Engineer: The target is an LSM domain-containing protein from Planctomycetota, possibly just one domain of it, and the binder is a nanobody.

Target sequence: MGRSVEESLVEELAGLVGRPVVLDTAGSVVYLGTLLKISGAGFWLGDADLHDTSEGHATKEGYILEAKNVGIRVNRKHLFVLRSAVISLSALEDVSDS

Starting nanobody: QVQLQESGGGLVQPGGSLRLSCAASGLISKYARMSWYRQAPGKERELVATTVLNSDYIQYADSVKGRFTISRDNAKNTVSLQMNSLKPEDTAVYYCNLRQADGSRSADYWGQGTQVTVSS

The two are predicted to dock like this:
């Protein structure tokens, strides 16, 4: 039963390494990018978008769908996201179109 | 399109070493995932080692930890697998795999494979 947090995260999420992902938060901020590395402290993203949807007219859902369809608007070449900030993680291609 | 070329396979005695190489050509993402898989006769293909270009992510199968080392040359989009302390159980066709972002999706590419045979 002594599996570390890091080992557990890798076990669950290894299939997403190298893929574009969405990291949701409880608020208006969303992180998009290529999942580069998983650690117990969080996630490294490459070619990432750190975006706060509270400053525009698009909903978080609408922003994410736009990124799926037209691409991630990179504003961070390399970004570490703290595990505590993330409530869910999914492949960008798995975002529903409706 | 991406093409992968493996090299470095061959016949070696138990305890020996081999170095495999895989060169990727075409439009290669800065953060492409490059992996080695192997398939022995009558067995399913299994992951051996994986890395992500321009990242420090590395993962090994338990059966090869401490004996195999994956390395990469990011400028040449090449990964290598240094295989030490080889055992008959390591006999397989070794395949290079590249996965990279393609819009919101990922694309997988496979090499043709290189034979590694470990026998006395």
């Amino acid at each position: 039963m002594g599996r570390s947090v890091e080992e557990s995260l890798v076990e669950e999420l290894a299939g997403l390494v190298g893929r574009p992902v969405v990291l949701d938060t409880a608020g208006s901020v969303v992180y998009l990018g290529t999942l580069l590395k998983i650690s117990g402290a969080g996630f490294w993203l490459g070619d990432a978008d750190l975006h706060d949807t509270s400053e525009g007219h698009a909903t978080k859902e609408g922003y994410i769908l736009e990124a799926k369809n037209v691409g991630i608007r990179v504003n961070r070449k390399h970004l570490f996201v703290l595990r505590s900030a993330v409530i869910s993680l999914s492949a960008l291609e798995d975002v529903s179109d409706s | 399109q991406v093409q992968l070329q493996e090299s470095g396979g061959g016949l070696v005695q138990p305890g020996g070493s081999l170095r495999l190489s895989c060169a990727a050509s075409g439009l290669i993402s800065k953060y492409a995932r490059m992996s080695w898989y192997r398939q022995a006769p009558g067995k399913e293909r299994e992951l051996v080692a994986t890395t992500v270009l321009n990242s420090d992510y590395i993962q090994y199968a338990d059966s090869v930890k401490g004996r195999f080392t994956i390395s990469r040359d990011n400028a040449k989009n090449t990964v290598s697998l240094q295989m030490n302390s080889l055992k008959p159980e390591d006999t397989a066709v070794y395949y290079c795999n590249l996965r990279q972002a393609d819009g919101s999706r990922s694309a997988d590419y496979w090499g043709q494979g290189t034979q590694v045979t470990v026998s006395s």

What is the site like?

Analyst: It spans strands, helices and loops, mixing hydrophobic side chains with charged ones. Every structure and outcome here is computed, and nothing is measured. Numbering runs sequentially along each chain, with no antibody scheme. Each mutant is compared with the working design, meaning the best so far.

Engineer: Y31F with R105G: good idea or bad idea for binding?

Analyst: Bad idea; predicted binding drops. In the binder's CDR1, Tyr31 rests against target Leu36 and Gly46, while Arg105 in CDR3 lies against target Glu93. The mutant loses a hydroxyl and a long positive side chain, and cannot be placed reliably. Either loss could be responsible.

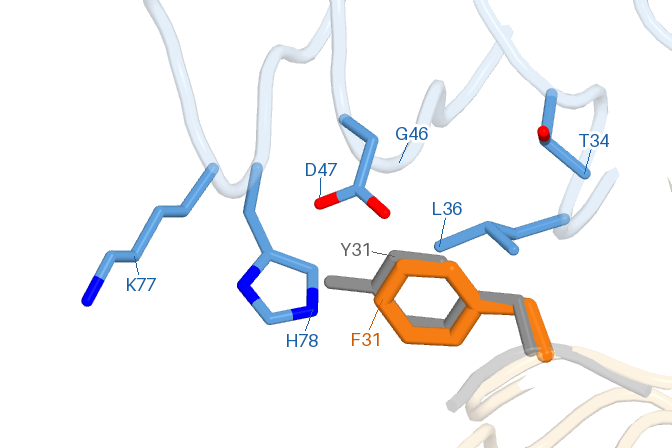
Y31F near target Leu36, Gly46 and His78, with the old side chain gray, the new one orange and target residues blue. The close-ups each come from a single predicted structure, whose polar contacts are dashed; some don't hold up in repeat predictions, and the text doesn't count them.

Engineer: Does S55F make the association less stable?

Analyst: No, it is predicted to become more stable. Ser55 in CDR2 only grazes target Leu36 and Lys37, whereas phenylalanine settles against both and reaches Trp44 and His78. Binder Tyr31 also gains contact with His78. Covering this largely hydrophobic patch apparently outweighs losing the salt bridge from binder Asp56 to Lys37. S55F enters the working design.

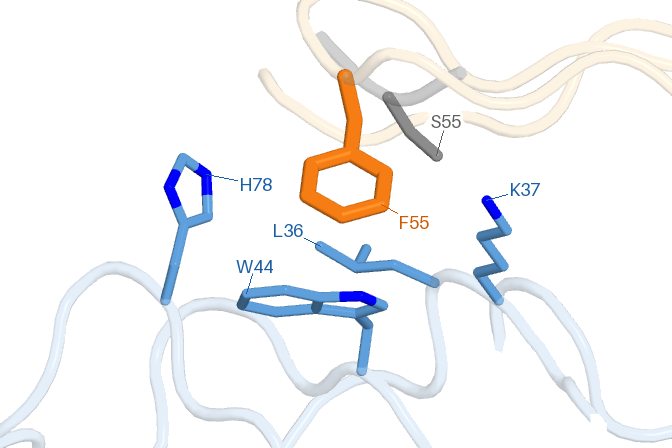
S55F with target Leu36, Lys37, Trp44 and His78.

Engineer: Rate Y31K: helps, hurts, or neutral?

Analyst: It hurts badly in the prediction. Tyr31 now lies against target Leu36, Gly46, Asp47 and His78, hydrogen-bonding to the histidine. Lysine yields no dependable arrangement, which suggests that a positive charge near Asp47 cannot replace a broad aromatic ring.

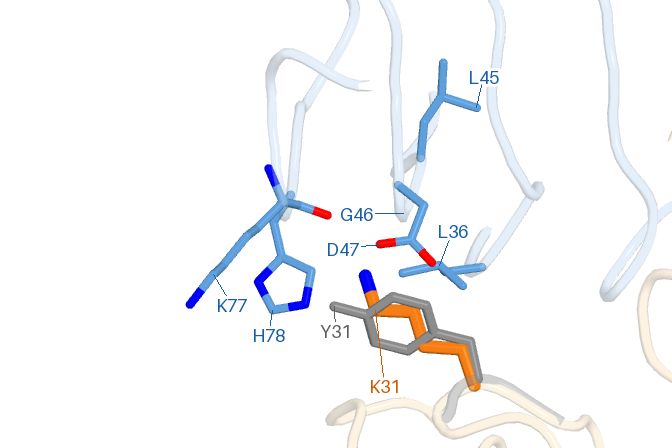
Y31K, overlaid on the earlier pose, near target Leu36, Gly46, Asp47 and His78.

Engineer: Is R105P a good idea?

Analyst: No, computed affinity falls. Binder Arg105 forms a salt bridge with target Glu93. Proline removes that charge and constrains the backbone, either of which might explain why the binding mode becomes uncertain.

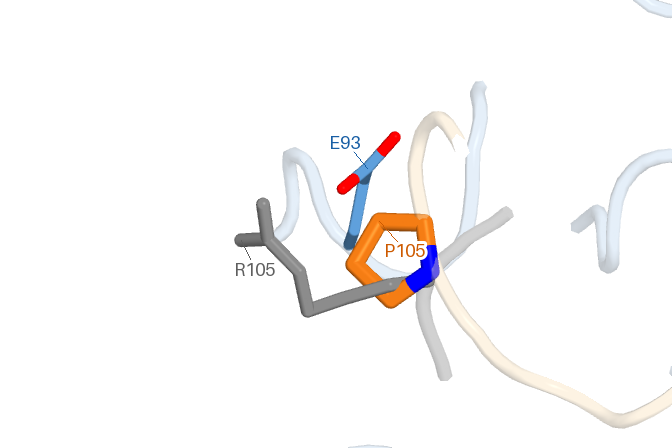
R105P, overlaid on the earlier pose, beside target Glu93.

Engineer: Does D56R destabilize the complex?

Analyst: Yes, the modelled association is far less stable, with no settled placement. Asp56 in CDR2 only brushes target Lys37, so lost contacts explain little. Arginine may instead be repelled by that lysine.

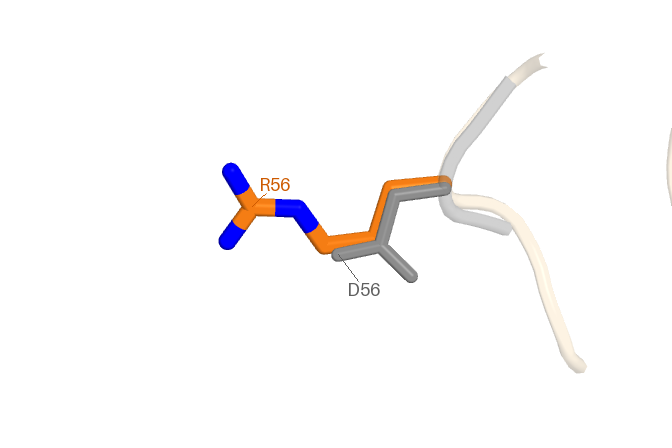
D56R overlaid on the earlier pose, with no target residue close enough to draw.

Engineer: How do you rate F55M with S104N?

Analyst: They are predicted to hurt severely. Methionine removes the ring covering target Leu36, Lys37, Trp44 and His78. Ser104 in CDR3 touches target Lys68 and Leu92, hydrogen-bonds to the Lys68 backbone, and pairs its own backbone with that of Glu93. The mutant has no trustworthy fit, and the two effects cannot be separated.

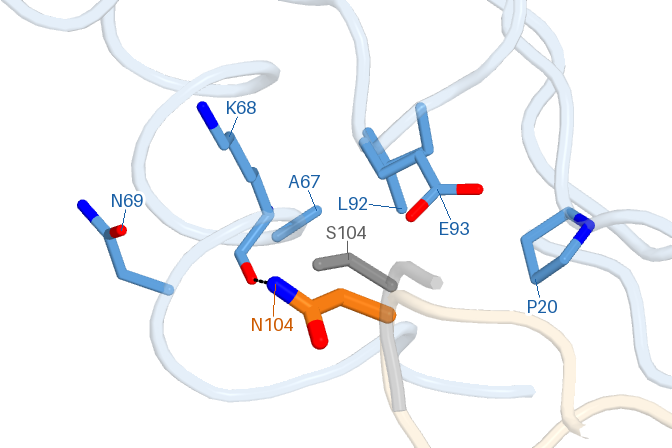
S104N near target Lys68, Leu92 and Glu93.

Engineer: R99K with Q100T: good or bad for binding?

Analyst: Bad; expected binding drops sharply. Arg99 in CDR3 hydrogen-bonds to the backbone of target Gly15 and lies along Gly18 and Arg19, while Gln100 just skims Gly18. The mutant's position is unresolved. Lysine keeps the charge but lacks arginine's flat array of hydrogen-bond donors, a plausible cause, though threonine may contribute.

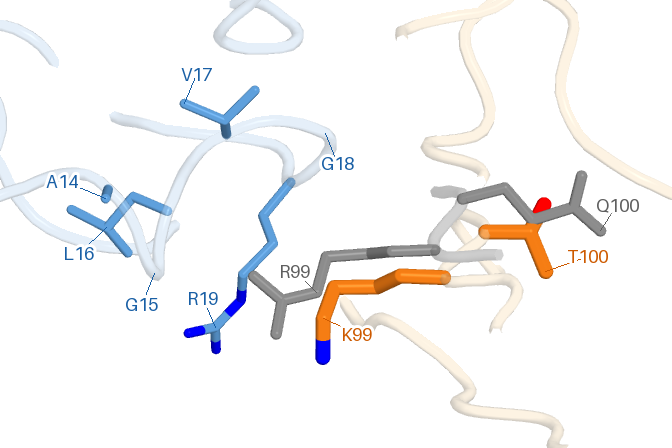
R99K and Q100T near target Gly15, Gly18 and Arg19.

Engineer: Does S104Y weaken the association?

Analyst: No, predicted stability is about the same. Tyrosine gives up serine's hydrogen bond to target Lys68, but still touches Lys68 and Leu92, adds contact with Glu93 and keeps the backbone pairing. There seems to be room for a large side chain here. The working design keeps serine.

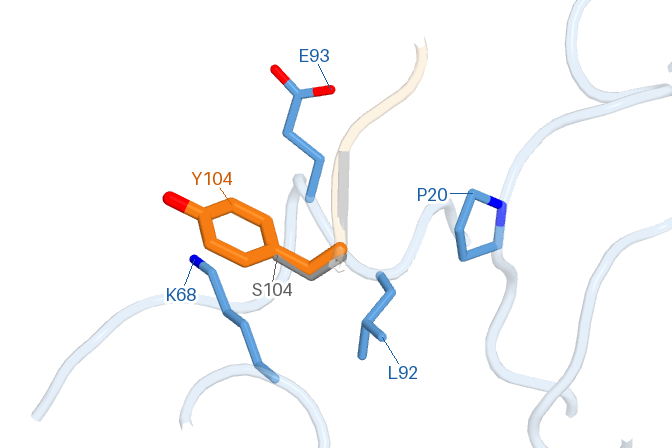
S104Y with target Pro20, Lys68, Leu92 and Glu93.

Engineer: Does R33A help, hurt, or do neither?

Analyst: It helps, by the prediction. Arginine and alanine at this CDR1 position both touch target Val17. Elsewhere, binder Gln59 gains contact with target Val10 and binder Ser106 hydrogen-bonds to Glu93, although framework Asp62 approaches the like-charged target Glu7. Removing a bulky charge beside a hydrophobic residue may let the binder seat better. R33A is carried forward.

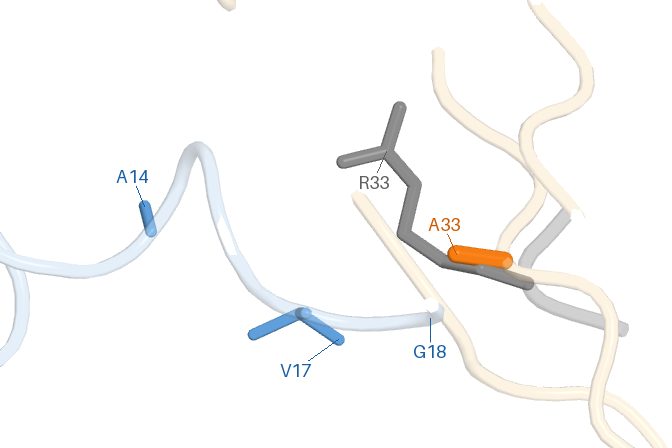
R33A near target Ala14, Val17 and Gly18.

Engineer: Is F55S good or bad for binding?

Analyst: Bad; modelled affinity falls steeply and no clear binding mode remains. Serine is presumably too small and polar to cover target Leu36, Lys37, Trp44 and His78. This reversal supports the value of the ring at binder position 55.

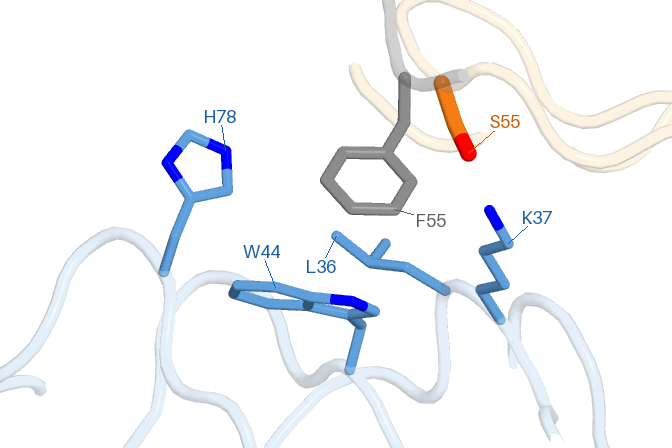
F55S with target Leu36, Lys37, Trp44 and His78.

Engineer: Do V52L and S104H make the complex less stable?

Analyst: Yes, much less in the prediction, and the placement is unreliable. Val52 in CDR2 sits against target Leu36, where leucine might crowd the fit. Histidine replaces the serine beside target Lys68 and Leu92, but tyrosine is tolerated there, so bulk alone at 104 is an unlikely explanation. Neither mutation is isolated.

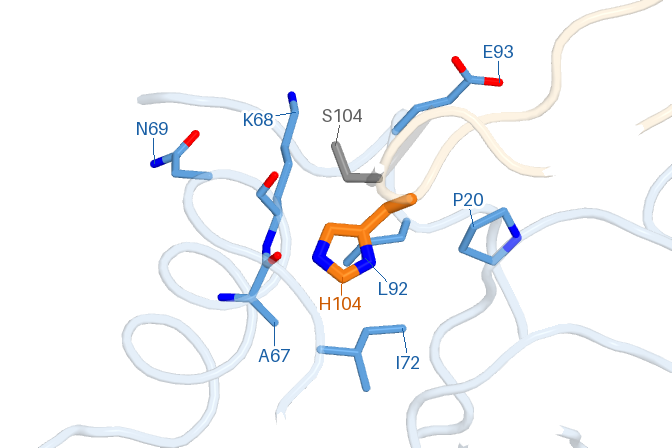
S104H, overlaid on the earlier pose, near target Lys68, Leu92 and Glu93.

Engineer: Rate Y31F with S106E.

Analyst: They hurt predicted binding greatly, leaving no convincing arrangement. Phenylalanine lacks the hydroxyl that lets Tyr31 hydrogen-bond to target His78. Ser106 in CDR3 hydrogen-bonds to target Arg19 and Glu93, and glutamate could be repelled by the latter. Both mutants containing Y31F fare worse, but each carries another mutation, so the hydroxyl's importance remains an inference.

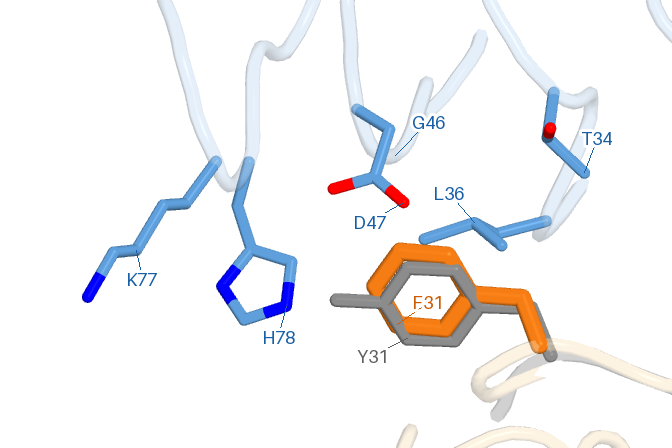
Y31F near target Leu36, Gly46, Asp47 and His78.

Engineer: A33P: good idea or bad?

Analyst: Bad; computed binding drops sharply, with no well-defined complex. Binder Ala33 touches target Val17. Proline is also compact and nonpolar, but it restricts the backbone and removes an amide hydrogen, so it may distort the end of CDR1.

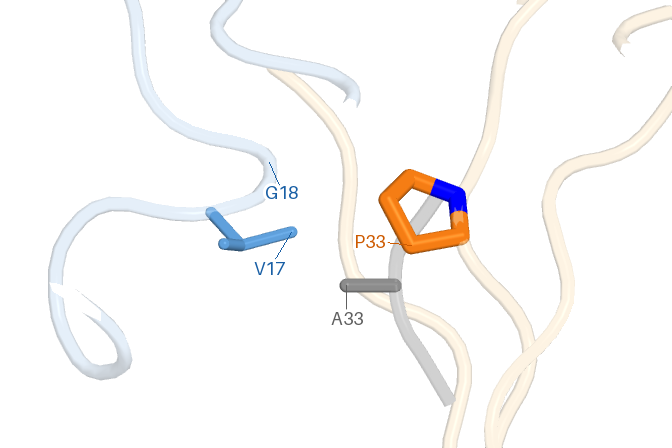
A33P beside target Val17 and Gly18.

Engineer: Do Y57D and I58H destabilize the association?

Analyst: No, it is expected to become more stable. Tyr57 in CDR2 leans on target Val17 and Lys37; aspartate gives up Val17 but forms a salt bridge with Lys37. Ile58 has no lasting target contact, whereas His58 hydrogen-bonds to Lys37 through its backbone. Binder Tyr31 also reaches target Thr34, and Gln59 hydrogen-bonds to the Ile38 backbone. Better polar pairing around Lys37 is a likely reason, though the credit is shared. Both join the working design.

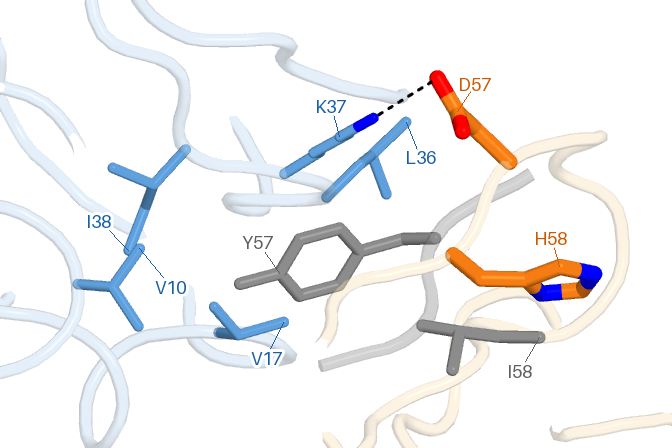
Y57D and I58H near target Val17, Lys37 and Ile38.

Engineer: L53F with S104A: helps, hurts, or neutral?

Analyst: The pair helps predicted binding. Neither leucine nor phenylalanine at CDR2 position 53 holds a target contact. Ala104 loses the hydrogen bond to target Lys68, yet still touches Lys68 and Leu92 and keeps the backbone pairing with Glu93. Binder Lys30 gains close contact with target Asp47. These changes don't clearly explain the gain. Both mutations are kept.

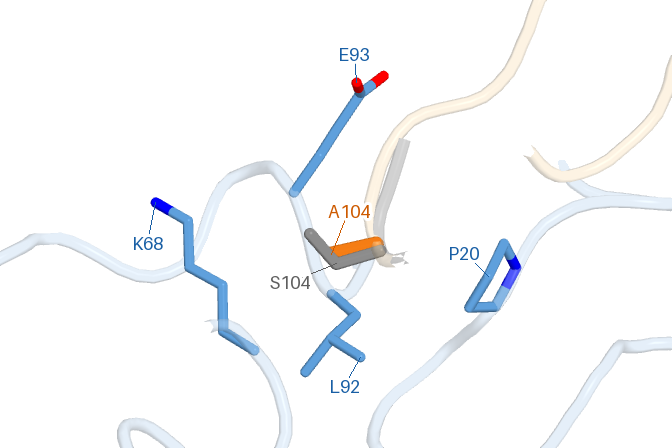
S104A with target Pro20, Lys68, Leu92 and Glu93.

Engineer: Are I28V and D102Q a good idea?

Analyst: Neither good nor bad; modelled binding holds about steady. Binder positions 28 in CDR1 and 102 in CDR3 make no persistent target contact before or after, which probably explains it. The working design is unchanged.

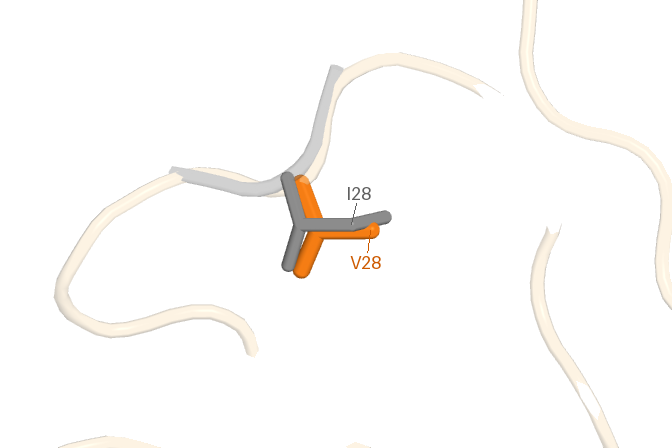
I28V, with no target residue close enough to draw.

Engineer: Does A107I make the association less stable?

Analyst: No, computed stability is about the same. Neither side chain at this CDR3 position engages the target consistently, so the extra hydrophobic bulk seems to have nothing to cover. Alanine stays.

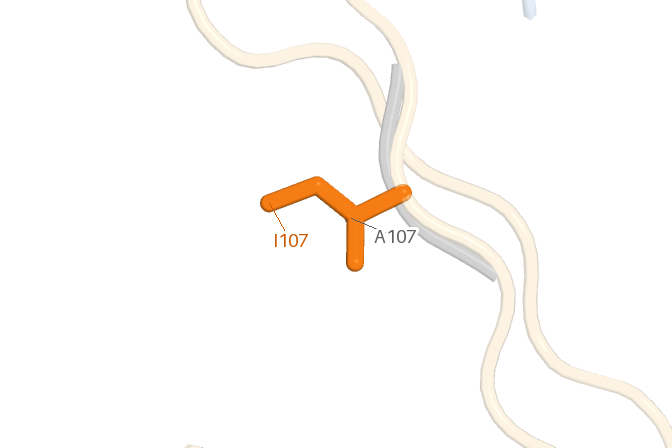
A107I, with no target residue near enough to show.

Engineer: Which design is best overall?

Analyst: The one carrying R33A, L53F, S55F, Y57D, I58H and S104A. It is predicted to bind far better than the start, and its modelled interface is confident.

Final sequence: QVQLQESGGGLVQPGGSLRLSCAASGLISKYAAMSWYRQAPGKERELVATTVFNFDDHQYADSVKGRFTISRDNAKNTVSLQMNSLKPEDTAVYYCNLRQADGARSADYWGQGTQVTVSS

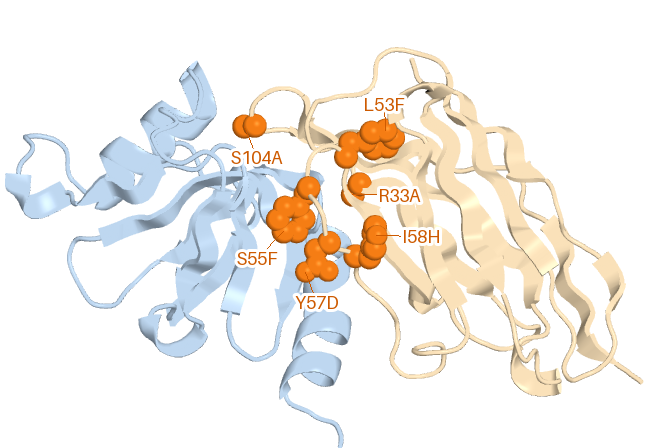
The final complex, with the target pale blue, the binder pale orange and side chains that differ from the start as orange spheres.

Engineer: What does this target want from a binder?

Analyst: The predictions favor aromatic cover around target Leu36: binder Phe55 toward Trp44 and His78, and Tyr31 toward Gly46 and His78, with Val52 alongside. Facing target Val17, they prefer alanine at binder position 33.

They also favor complementary charges, with binder Asp57 at target Lys37, Lys30 at Asp47, Arg105 near Glu93 and framework Lys65 at Glu6. Hydrogen bonds to the target backbone complete the fit: binder Arg99 to Ala14, Gly15 and Val17, Gln59 to Ile38, and position 104 to Glu93. That last bond uses the binder's backbone and survives with serine, tyrosine or alanine.

The predictions argue against lysine at binder position 31, serine at 55, arginine at 56 and proline at 33 or 105. Changes at 52, 99 and 106 deserve caution, though they appear only in combinations. The substitutions at 28, 102 and 107, which lack steady target contacts, offer no predicted gain.